# Designing an antibody Fv against a LexA DNA-binding domain

The binder covers a mostly helical surface of a LexA repressor DNA-binding domain-containing protein from Azospirillum. Hydrophobic side chains lie among arginines and acidic residues on this surface, bordered by loops and a little strand.

Target sequence: MAQTIRQLRARNIVLEAEVERLKAALAVKEPKRPTRAGLTPKQRLLLDFIVRYQSEHRGVSPSFDEMAHAIGLASKSGVHRLIEGLVERGALERLPNQARALQVVTGPSHGDANG

Starting Fv: VH: EVQLQESGPSLVKPSQTLSLTCSVTGDSVTSGYWSWIRKFPGNKLEYMGYIFPGGLTGYHPSLKSRISITRDTSKNQHYLQLSSVTTEDTATYYCANSYYGYWGEGTLVTVSA VL: DIVLTQSPATLSVTPGDSVSLSCRASQSVIDFLHWYQQKSHESPRLLIKYASTLQSGIPSRFSGSGSGTDFTLSINSVETEDFGMYFCQQSIGTTSTFGGGTKLEIK

Computed backbone of the complex, before any changes:
Amino acid sequence: MAQTIRQLRARNIVLEAEVERLKAALAVKEPKRPTRAGLTPKQRLLLDFIVRYQSEHRGVSPSFDEMAHAIGLASKSGVHRLIEGLVERGALERLPNQARALQVVTGPSHGDANG
Amino acid sequence: EVQLQESGPSLVKPSQTLSLTCSVTGDSVTSGYWSWIRKFPGNKLEYMGYIFPGGLTGYHPSLKSRISITRDTSKNQHYLQLSSVTTEDTATYYCANSYYGYWGEGTLVTVSA
Amino acid sequence: DIVLTQSPATLSVTPGDSVSLSCRASQSVIDFLHWYQQKSHESPRLLIKYASTLQSGIPSRFSGSGSGTDFTLSINSVETEDFGMYFCQQSIGTTSTFGGGTKLEIK
């Protein structure tokens, strides 16, 4: 009981801080929500590959080697930059502490994702 | 500008293999992923499959046993092969790059005895 | 398979009317849904990509909205060149699929 109450209180503080960070980020960004059409061609290619792979593999993300091969890049560093760009533009999230844990962003009403 | 052109036979007999070529100019076949789509009589579109720059393909489940999509990067071409055709495969066949909205003009293929 | 159901199957309107075409997905496609126009004897023409982004060169009377499973293509003040077939396409599944189409015709 004490552990559960303490965990809920700590999570509430974290969530309130995250809400304030997101509000600040939205205020700095254009009031318009970013669209996937603002992605570069390589970013769109990678995103489309990720979603098709996840559909085929029960939501498991491809490895960086698989991504590099699929989109025709010679190295994983190019994939890292594309992933960072997709995260910056709000198209993907990295889930912490999980291998192959990329999540396609579903919008502001998304249920259980904590980002 | 990017242009796509389908080529191949307009008449194929049942049980044969349909082979089509998509020739791409103005862009590389490795710069995005490319698709084959067909339109049946009655205006129904069916997405047949795609090929990614690294060669990974994905196919419509009903076609998996008889479809192959390949490419030749030196010729800047994509290929569709559909084996064991029937009259139900009569359609207009398109190649496309959905990223930029580029579609070929389409080629009508009739499967008839 | 992700099934896309378009409604209505046929929509009869007078030029100048504003209309909405519906596409419903059997499961979430997030915003990986695209709209095409196809006129007789022409290749499909991309209108809207990723649910709401207008393709370059497409008139601003076209717009798209929705996410998840329910999507709408809107045409504000239909013009005579807008009559034809409209298809939605999802690009999130193992393979893409198209809706059955909506025919926009003159009343």

All structures and effects here are computed by a structure prediction model, not measured, and real binding may differ. Numbering is sequential along each chain, with no antibody scheme. Binder residues are marked VH or VL, and each round starts from the parent sequence, the best design so far.

At the start, VH Tyr33 hydrogen-bonds to target Asp48 and Arg52, and CDR-H2 covers target Leu45, Phe49 and Ile71. VL Phe32 rests against target Arg36, Leu47, Val51 and Val104, while VL Asp31 forms a salt bridge with that arginine.

## Round 1: VH 53 and VL 91

With phenylalanine in place of VH Pro53 and glutamate in place of VL Ser91, predicted binding is reduced. In the parent sequence, the proline sits against target Leu45 and Ile71, and the serine grazes target Val51 and Arg52. The variant cannot be placed reliably, so its contacts are unknown. Either larger side chain might crowd the interface.

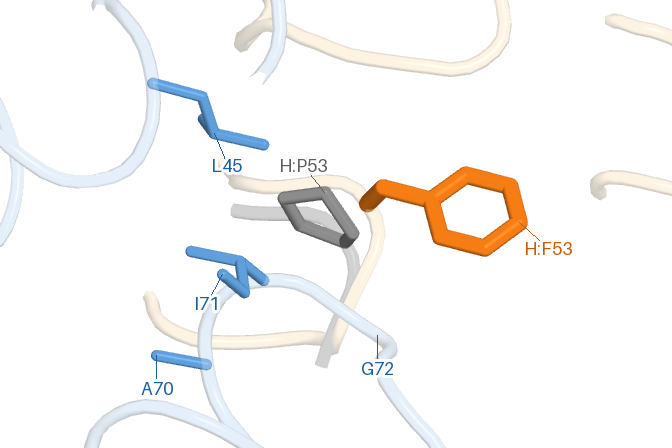
Phenylalanine in place of VH Pro53, overlaid on the parent pose near target Leu45 and Ile71, with the old side chain gray, the new one orange and target residues blue. The close-ups each come from a single predicted structure, whose polar contacts are dashed; only those that persist from model to model count as bonds in the text.

## Round 2: VH 99 and VL 32

Lysine in place of VH Tyr99, together with asparagine in place of VL Phe32, underperforms in silico. The tyrosine lies against target Arg44, and the phenylalanine covers the patch around target Leu47 and Val51. No dependable pose emerges. Trading two rings for polar side chains plausibly sacrifices packing, and the lysine may also be repelled by the arginine.

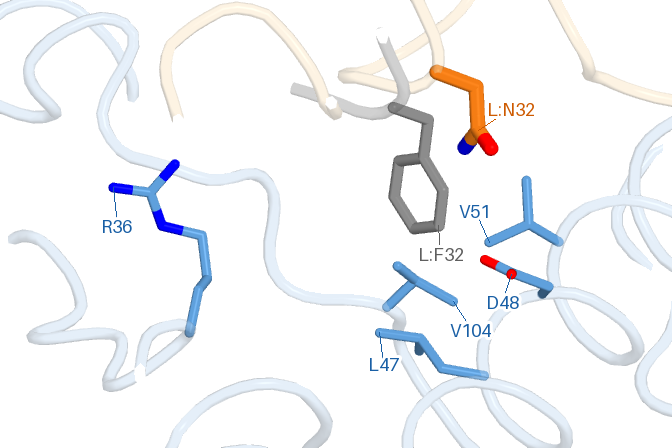
Asparagine in place of VL Phe32, with target Arg36, Leu47, Val51 and Val104.

## Round 3: VH 50 and VL 53

With leucine in place of VH Tyr50 and glutamate in place of VL Thr53, the modelled interaction gets stronger, and both enter the parent sequence. Each keeps its predecessor's contact, the leucine with target Arg52 and the glutamate with target Ala37, while VH Tyr33 loses its hold on target Arg52. These contacts do not explain the gain. Added negative charge may suit a surface bearing target Arg36 and Arg44, but neither replacement is tested alone.

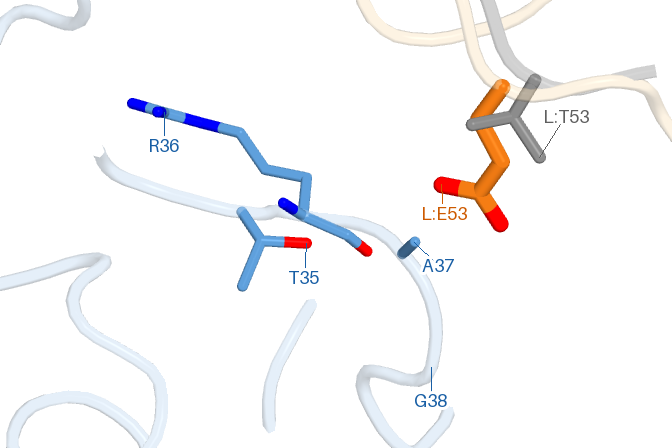
Glutamate in place of VL Thr53, beside target Arg36, Ala37 and Gly38.

## Round 4: VH 53 and VL 94

The pairing of valine in place of VH Pro53 and lysine in place of VL Thr94 is predicted to impair binding. Whereas proline rests on target Leu45 and Ile71, valine only brushes target His69 and Ala70. VL 94 exchanges its hydrogen bonds to target Ser55 for a backbone bond to target Arg52.

The pose shifts, separating VH Phe52 from target Leu45, VH Gly54 from target Ala70 and VL Phe32 from target Val104. New contacts, including a salt bridge from VH Lys64 to target Glu56, apparently fail to compensate.

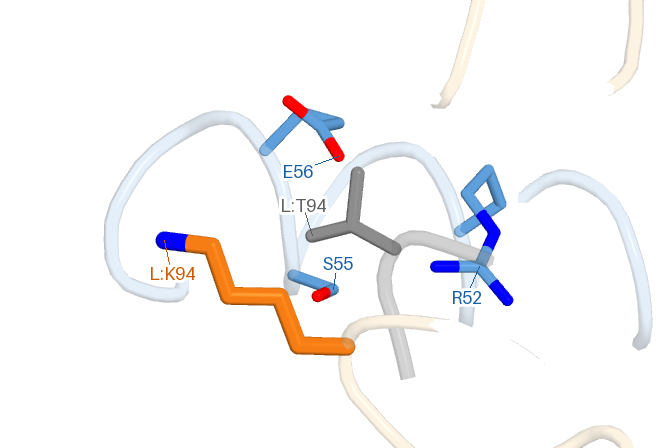
Lysine in place of VL Thr94, near target Arg52, Ser55 and Glu56.

## Round 5: VH 50 and VH 98

Phenylalanine in place of both VH Leu50 and VH Ser98 leaves predicted binding essentially unchanged, and the parent sequence stays. VH Phe50 meets target Arg52 as leucine does. VH Phe98 finds no lasting partner where serine skims target Arg44, and VL Tyr50 parts from target Arg36. The extra rings seem to add little useful surface.

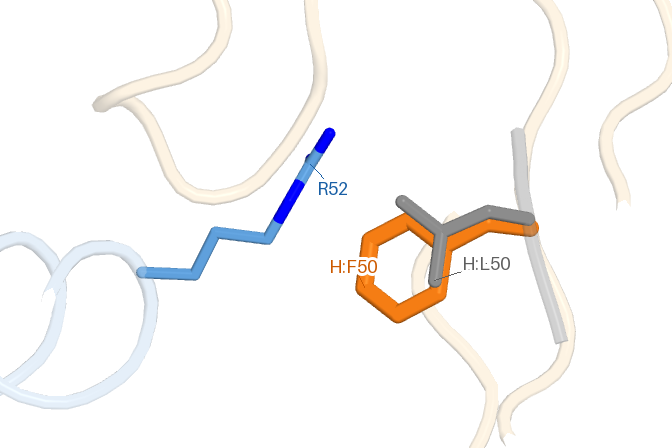
Phenylalanine in place of VH Leu50, next to target Arg52.

## Round 6: VH 52 and VL 32

A variant with aspartate in place of VH Phe52 and methionine in place of VL Phe32 scores far below the parent sequence. It has no trustworthy pose. The VH ring normally spans target Leu45, Phe49 and Arg52, and the VL ring covers the patch around target Val51. Burying a carboxylate against hydrophobic residues is probably costly, and flexible methionine may be a poor stand-in for a flat ring.

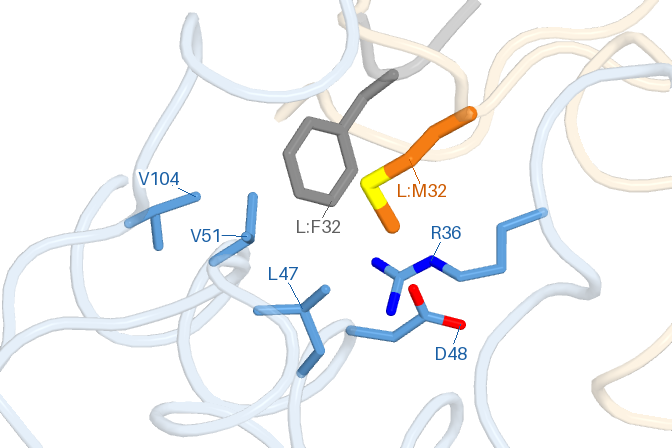
Methionine in place of VL Phe32, with target Arg36, Leu47, Val51 and Val104.

## Round 7: VH 98

Glutamate in place of VH Ser98 is predicted to improve binding and is carried forward. This CDR-H3 position goes from a glancing contact with target Arg44 to an equally light one with target Arg52. As the only replacement, glutamate accounts for the gain. With so little direct contact, attraction to the nearby arginines is a likelier reason than packing.

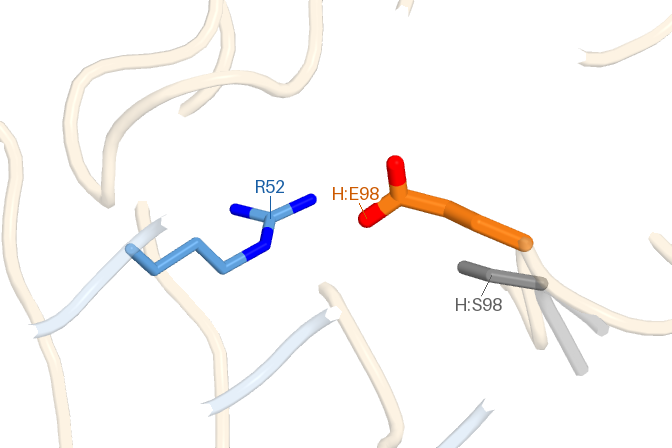
Glutamate in place of VH Ser98, near target Arg52.

## Round 8: VH 52 and VL 92

With tyrosine in place of VH Phe52 and leucine in place of VL Ile92, the modelled interaction gets weaker. The tyrosine keeps target Leu45 and Phe49 but loses target Arg52, while the leucine still meets target Val51. VL Glu53 gains a hydrogen bond to the backbone of target Gly38. The added hydroxyl may fit poorly, although the altered branching at VL 92 could also matter.

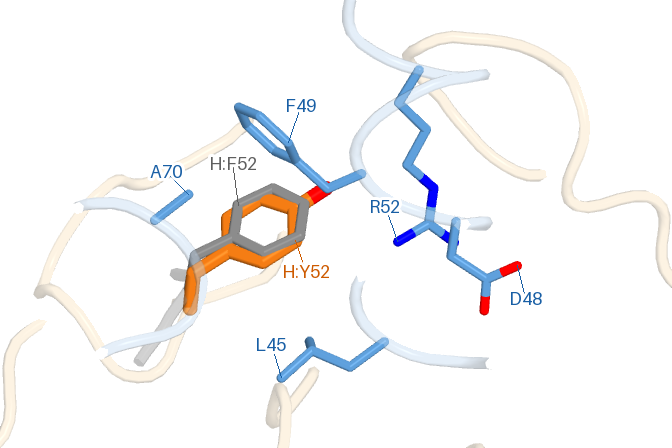
Tyrosine in place of VH Phe52, with target Leu45, Phe49 and Arg52.

## Round 9: VH 54 and VL 49

Glutamine in place of VH Gly54, combined with aspartate in place of VL Lys49, sharply reduces predicted binding. The glycine's backbone hydrogen-bonds to target His69 and Ala70, and the framework lysine sits near the like-charged target Arg44. The model cannot settle on a pose for the variant. Since aspartate should relieve that repulsion, suspicion falls on the glutamine, which may distort a closely fitted turn, but the two effects are not separated.

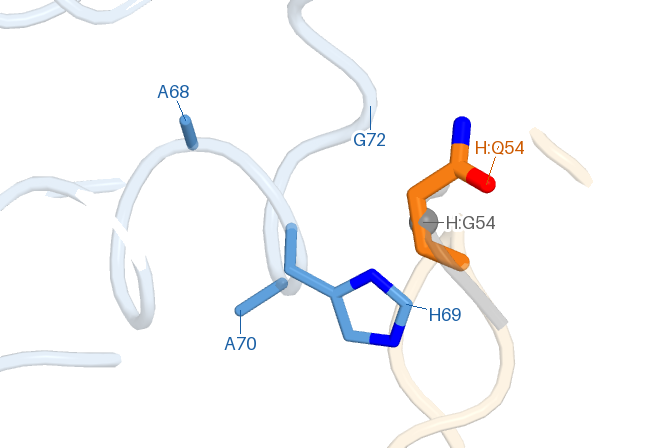
Glutamine in place of VH Gly54, beside target His69 and Ala70.

## Round 10: VH 98 and VL 94

With serine in place of VH Glu98 and phenylalanine in place of VL Thr94, the design scores about level with the parent sequence, which is retained. The serine gives up glutamate's faint contact with target Arg52. The phenylalanine lies against target Arg52 and Glu56, which threonine now only skims, and its backbone bonds to the arginine. VH Tyr99 also gains a hydrogen bond to the backbone of target Pro41. These additions may offset the loss of the glutamate.

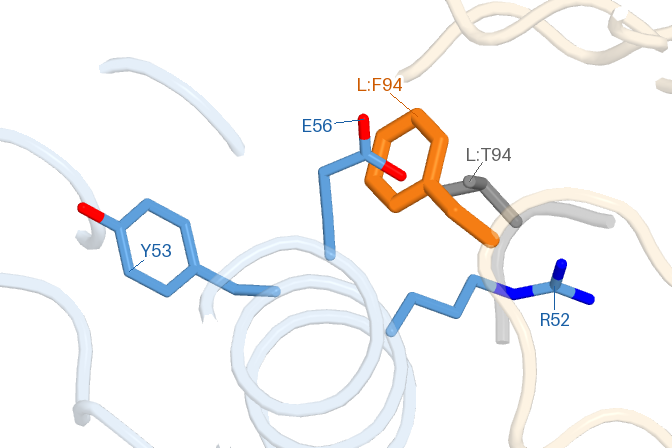
Phenylalanine in place of VL Thr94, near target Arg52, Tyr53 and Glu56.

## Round 11: VH 53 and VL 52

A design with isoleucine in place of VH Pro53 and asparagine in place of VL Ser52 underperforms in silico. Neither residue at VL 52 engages the target consistently. The isoleucine keeps target Ile71 but trades target Leu45 for Ala70. Although CDR-H2 picks up other contacts, VH Phe52 leaves target Leu45 and VH Gly54 loses its bond to target Ala70. Both losses also accompany valine in round 4, suggesting that proline holds this loop in shape.

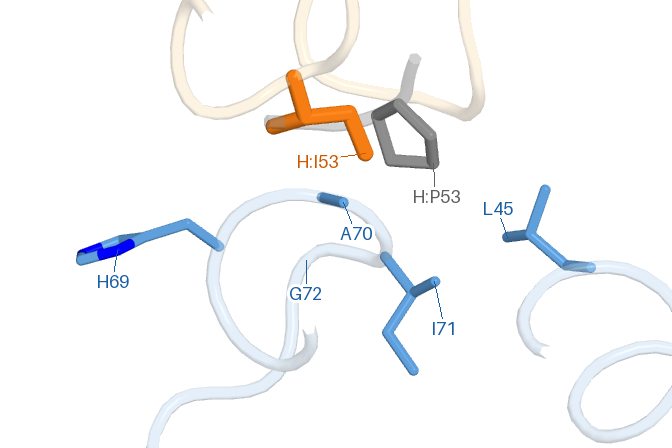
Isoleucine in place of VH Pro53, with target Leu45, Ala70 and Ile71.

## Round 12: VH 50 and VL 93

Tyrosine in place of VH Leu50 and leucine in place of VL Gly93 together weaken the modelled interaction. VH 50 still leans on target Arg52, VL 93 remains at the fringe of target Arg52 and Ser55, and VL Thr94 gains a hydrogen bond to target Glu56. The contacts offer no clear reason for the decline.

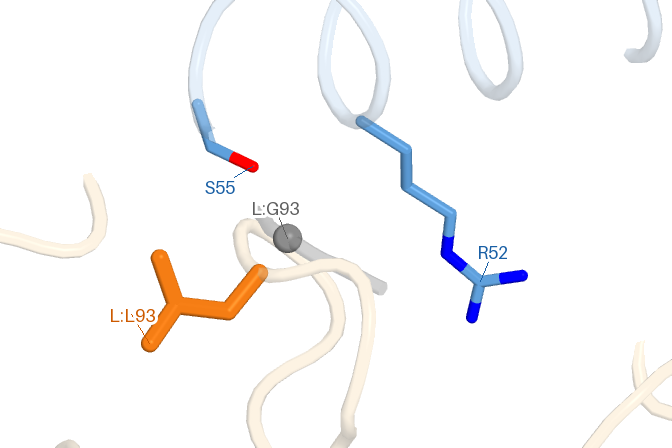
Leucine in place of VL Gly93, near target Arg52 and Ser55.

## Round 13: VH 50 and VH 99

With tyrosine in place of VH Leu50 and histidine in place of VH Tyr99, predicted binding is about the same, and neither is kept. VH 50 stays on target Arg52. The histidine retains the contacts with target Pro41 and Arg44, adds target Leu45 and hydrogen-bonds to the proline's backbone. VH Tyr33, however, loses its bond to target Asp48, so gains and losses may cancel.

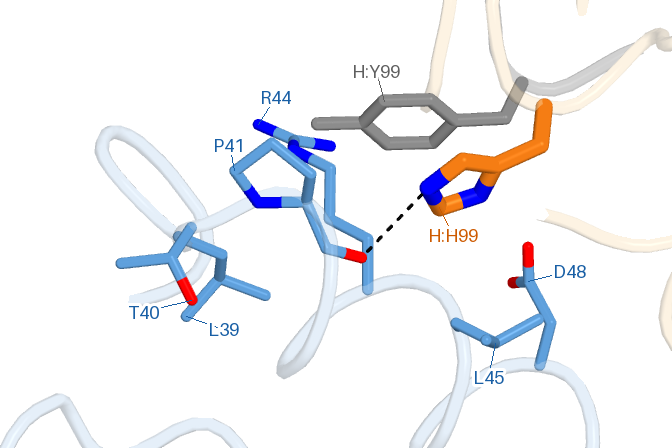
Histidine in place of VH Tyr99, with target Pro41, Arg44 and Leu45.

## Round 14: VH 56 and VH 99

The combination of tyrosine in place of VH Leu56 and phenylalanine in place of VH Tyr99 outperforms the parent sequence in silico, and both are adopted. VH Tyr56 keeps target Phe49 and extends to target Ala70. VH Phe99 holds target Pro41 and Arg44 and adds target Leu45, while VH Tyr33 regains its hydrogen bond to target Arg52. Fuller coverage of the hydrophobic surface is a reasonable explanation, though either ring could be responsible.

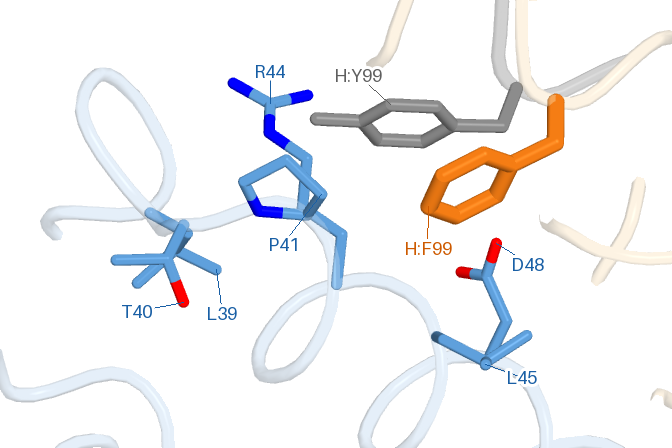
Phenylalanine in place of VH Tyr99, with target Pro41, Arg44 and Leu45.

## Round 15: VH 52

Methionine in place of VH Phe52 makes the modelled interaction much weaker. It still reaches target Leu45 and Phe49, but contacts target Ala70 instead of Arg52. VH Tyr33 loses its bond to that arginine, and VL Thr94 leaves target Glu56. This lone replacement suggests that hydrophobicity is not enough here, and that the flat, rigid ring helps organize neighbouring contacts.

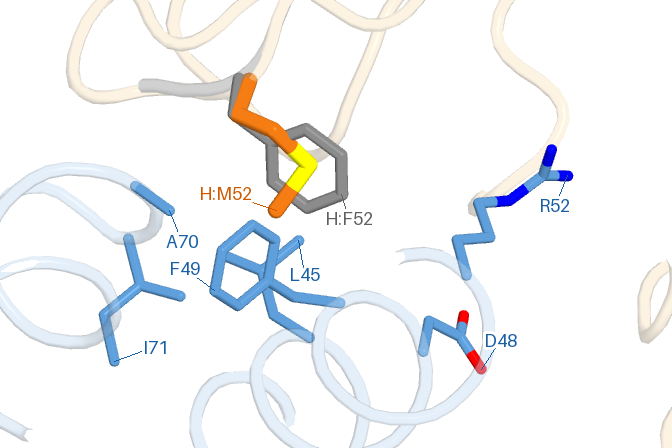
Methionine in place of VH Phe52, with target Leu45, Phe49, Arg52 and Ala70.

## Round 16: VL 28

Aspartate in place of VL Ser28 has little effect on predicted binding and is not carried forward. Neither side chain at this CDR-L1 position makes a persistent target contact. VH Tyr33 disengages from target Arg52 without evident cost, so losing that bond is unlikely to explain round 15 by itself.

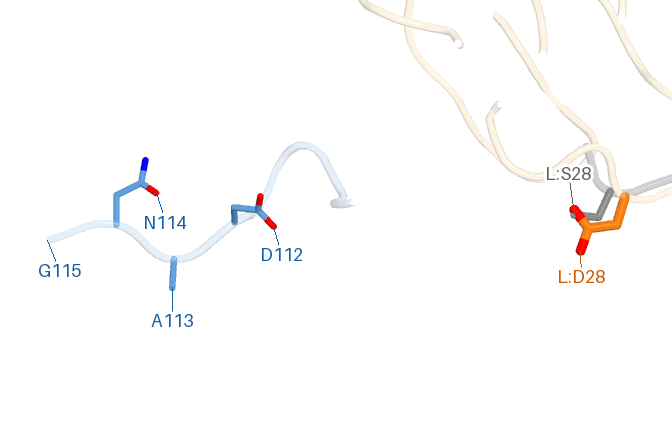
Aspartate in place of VL Ser28, with target Asp112 through Gly115.

## Round 17: VH 53 and VH 98

With tryptophan in place of VH Pro53 and proline in place of VH Glu98, predicted binding is greatly reduced. In the parent sequence, VH Pro53 fits against target Leu45 and Ile71, and VH Glu98 now forms a salt bridge with target Arg52. The variant's placement is too uncertain to read. Tryptophan is probably too bulky, while the new proline removes a charge and may bend CDR-H3.

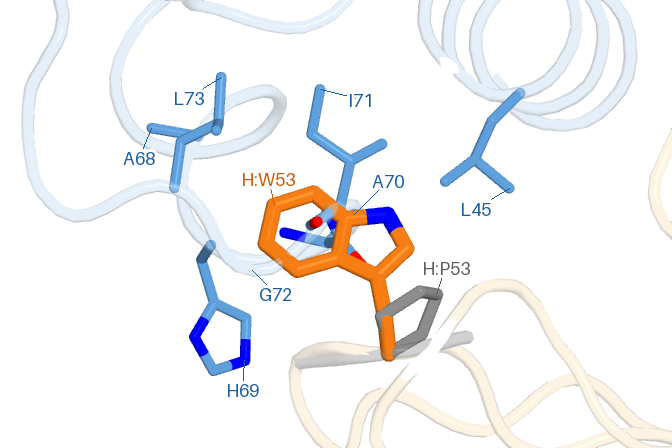
Tryptophan in place of VH Pro53, overlaid on the parent pose near target Leu45, Ala70 and Ile71.

## Round 18: VL 50

Histidine in place of VL Tyr50 scores below the parent sequence. Tyrosine lies along target Arg44 and hydrogen-bonds to target Asp48, whereas histidine rests on target Arg36 and bonds to target Arg44. VH Tyr33 also loses target Arg52. The shorter side chain presumably cannot reach the aspartate, and its new contacts seem an inadequate exchange.

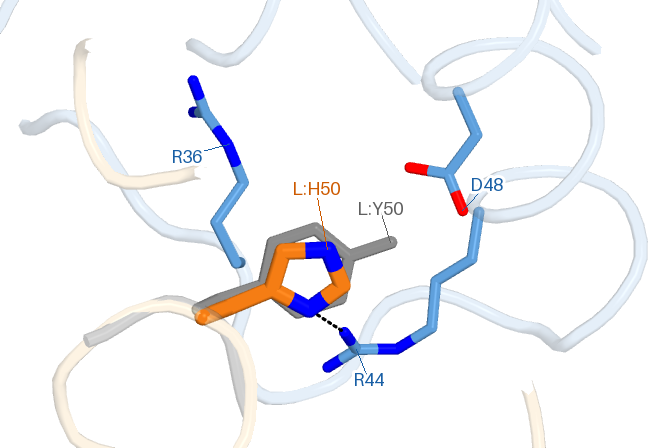
Histidine in place of VL Tyr50, with target Arg36, Arg44 and Asp48.

## The resulting design

The best design is the one from round 14. It carries leucine in place of VH Tyr50, tyrosine in place of VH Leu56, glutamate in place of VH Ser98, phenylalanine in place of VH Tyr99 and glutamate in place of VL Thr53. It far outperforms the starting Fv in silico, and its interface is predicted with moderate confidence.

Final Fv: VH: EVQLQESGPSLVKPSQTLSLTCSVTGDSVTSGYWSWIRKFPGNKLEYMGLIFPGGYTGYHPSLKSRISITRDTSKNQHYLQLSSVTTEDTATYYCANEFYGYWGEGTLVTVSA VL: DIVLTQSPATLSVTPGDSVSLSCRASQSVIDFLHWYQQKSHESPRLLIKYASELQSGIPSRFSGSGSGTDFTLSINSVETEDFGMYFCQQSIGTTSTFGGGTKLEIK

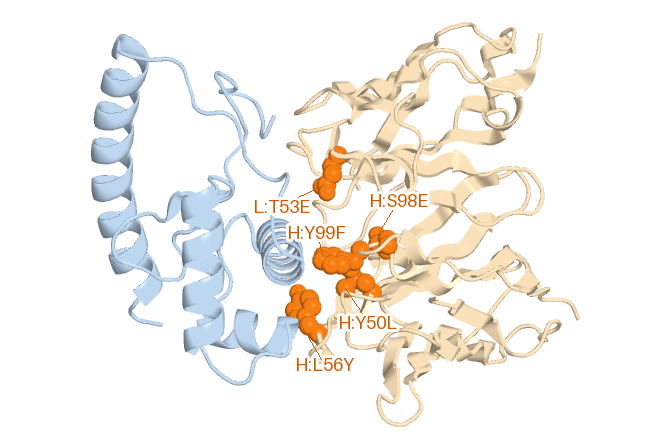
The whole final complex, with the target pale blue, the binder pale orange and the side chains that differ from the start as orange spheres.

## What this target wants from a binder

The predictions favor aromatic rings over the target's hydrophobic patches. The clearest case is VH Phe52, on target Leu45, Phe49 and Arg52. VH Tyr56 and VH Phe99 extend that coverage, and VL Phe32 covers target Leu47, Val51 and Val104. A compact turn at VH Pro53 and Gly54 also appears preferred, fitting against target Ala70 and Ile71. Apart from VH Phe52, the evidence for these positions comes from paired replacements.

Around this core, the model favors hydrogen-bonding tyrosines at VH 33 and VL 50 for target Asp48, and acidic partners for the arginines. In the final complex, VH Glu98 pairs with target Arg52, VL Glu53 with target Arg44 and VL Asp31 with target Arg36. An acid away from the interface, at VL 28, brings no predicted benefit.

The predictions argue against replacing VH Phe52, even conservatively, or shortening VL Tyr50 to histidine. With less certainty, they also discourage removing the ring at VL 32 and putting larger side chains at VH 53 or VH 54.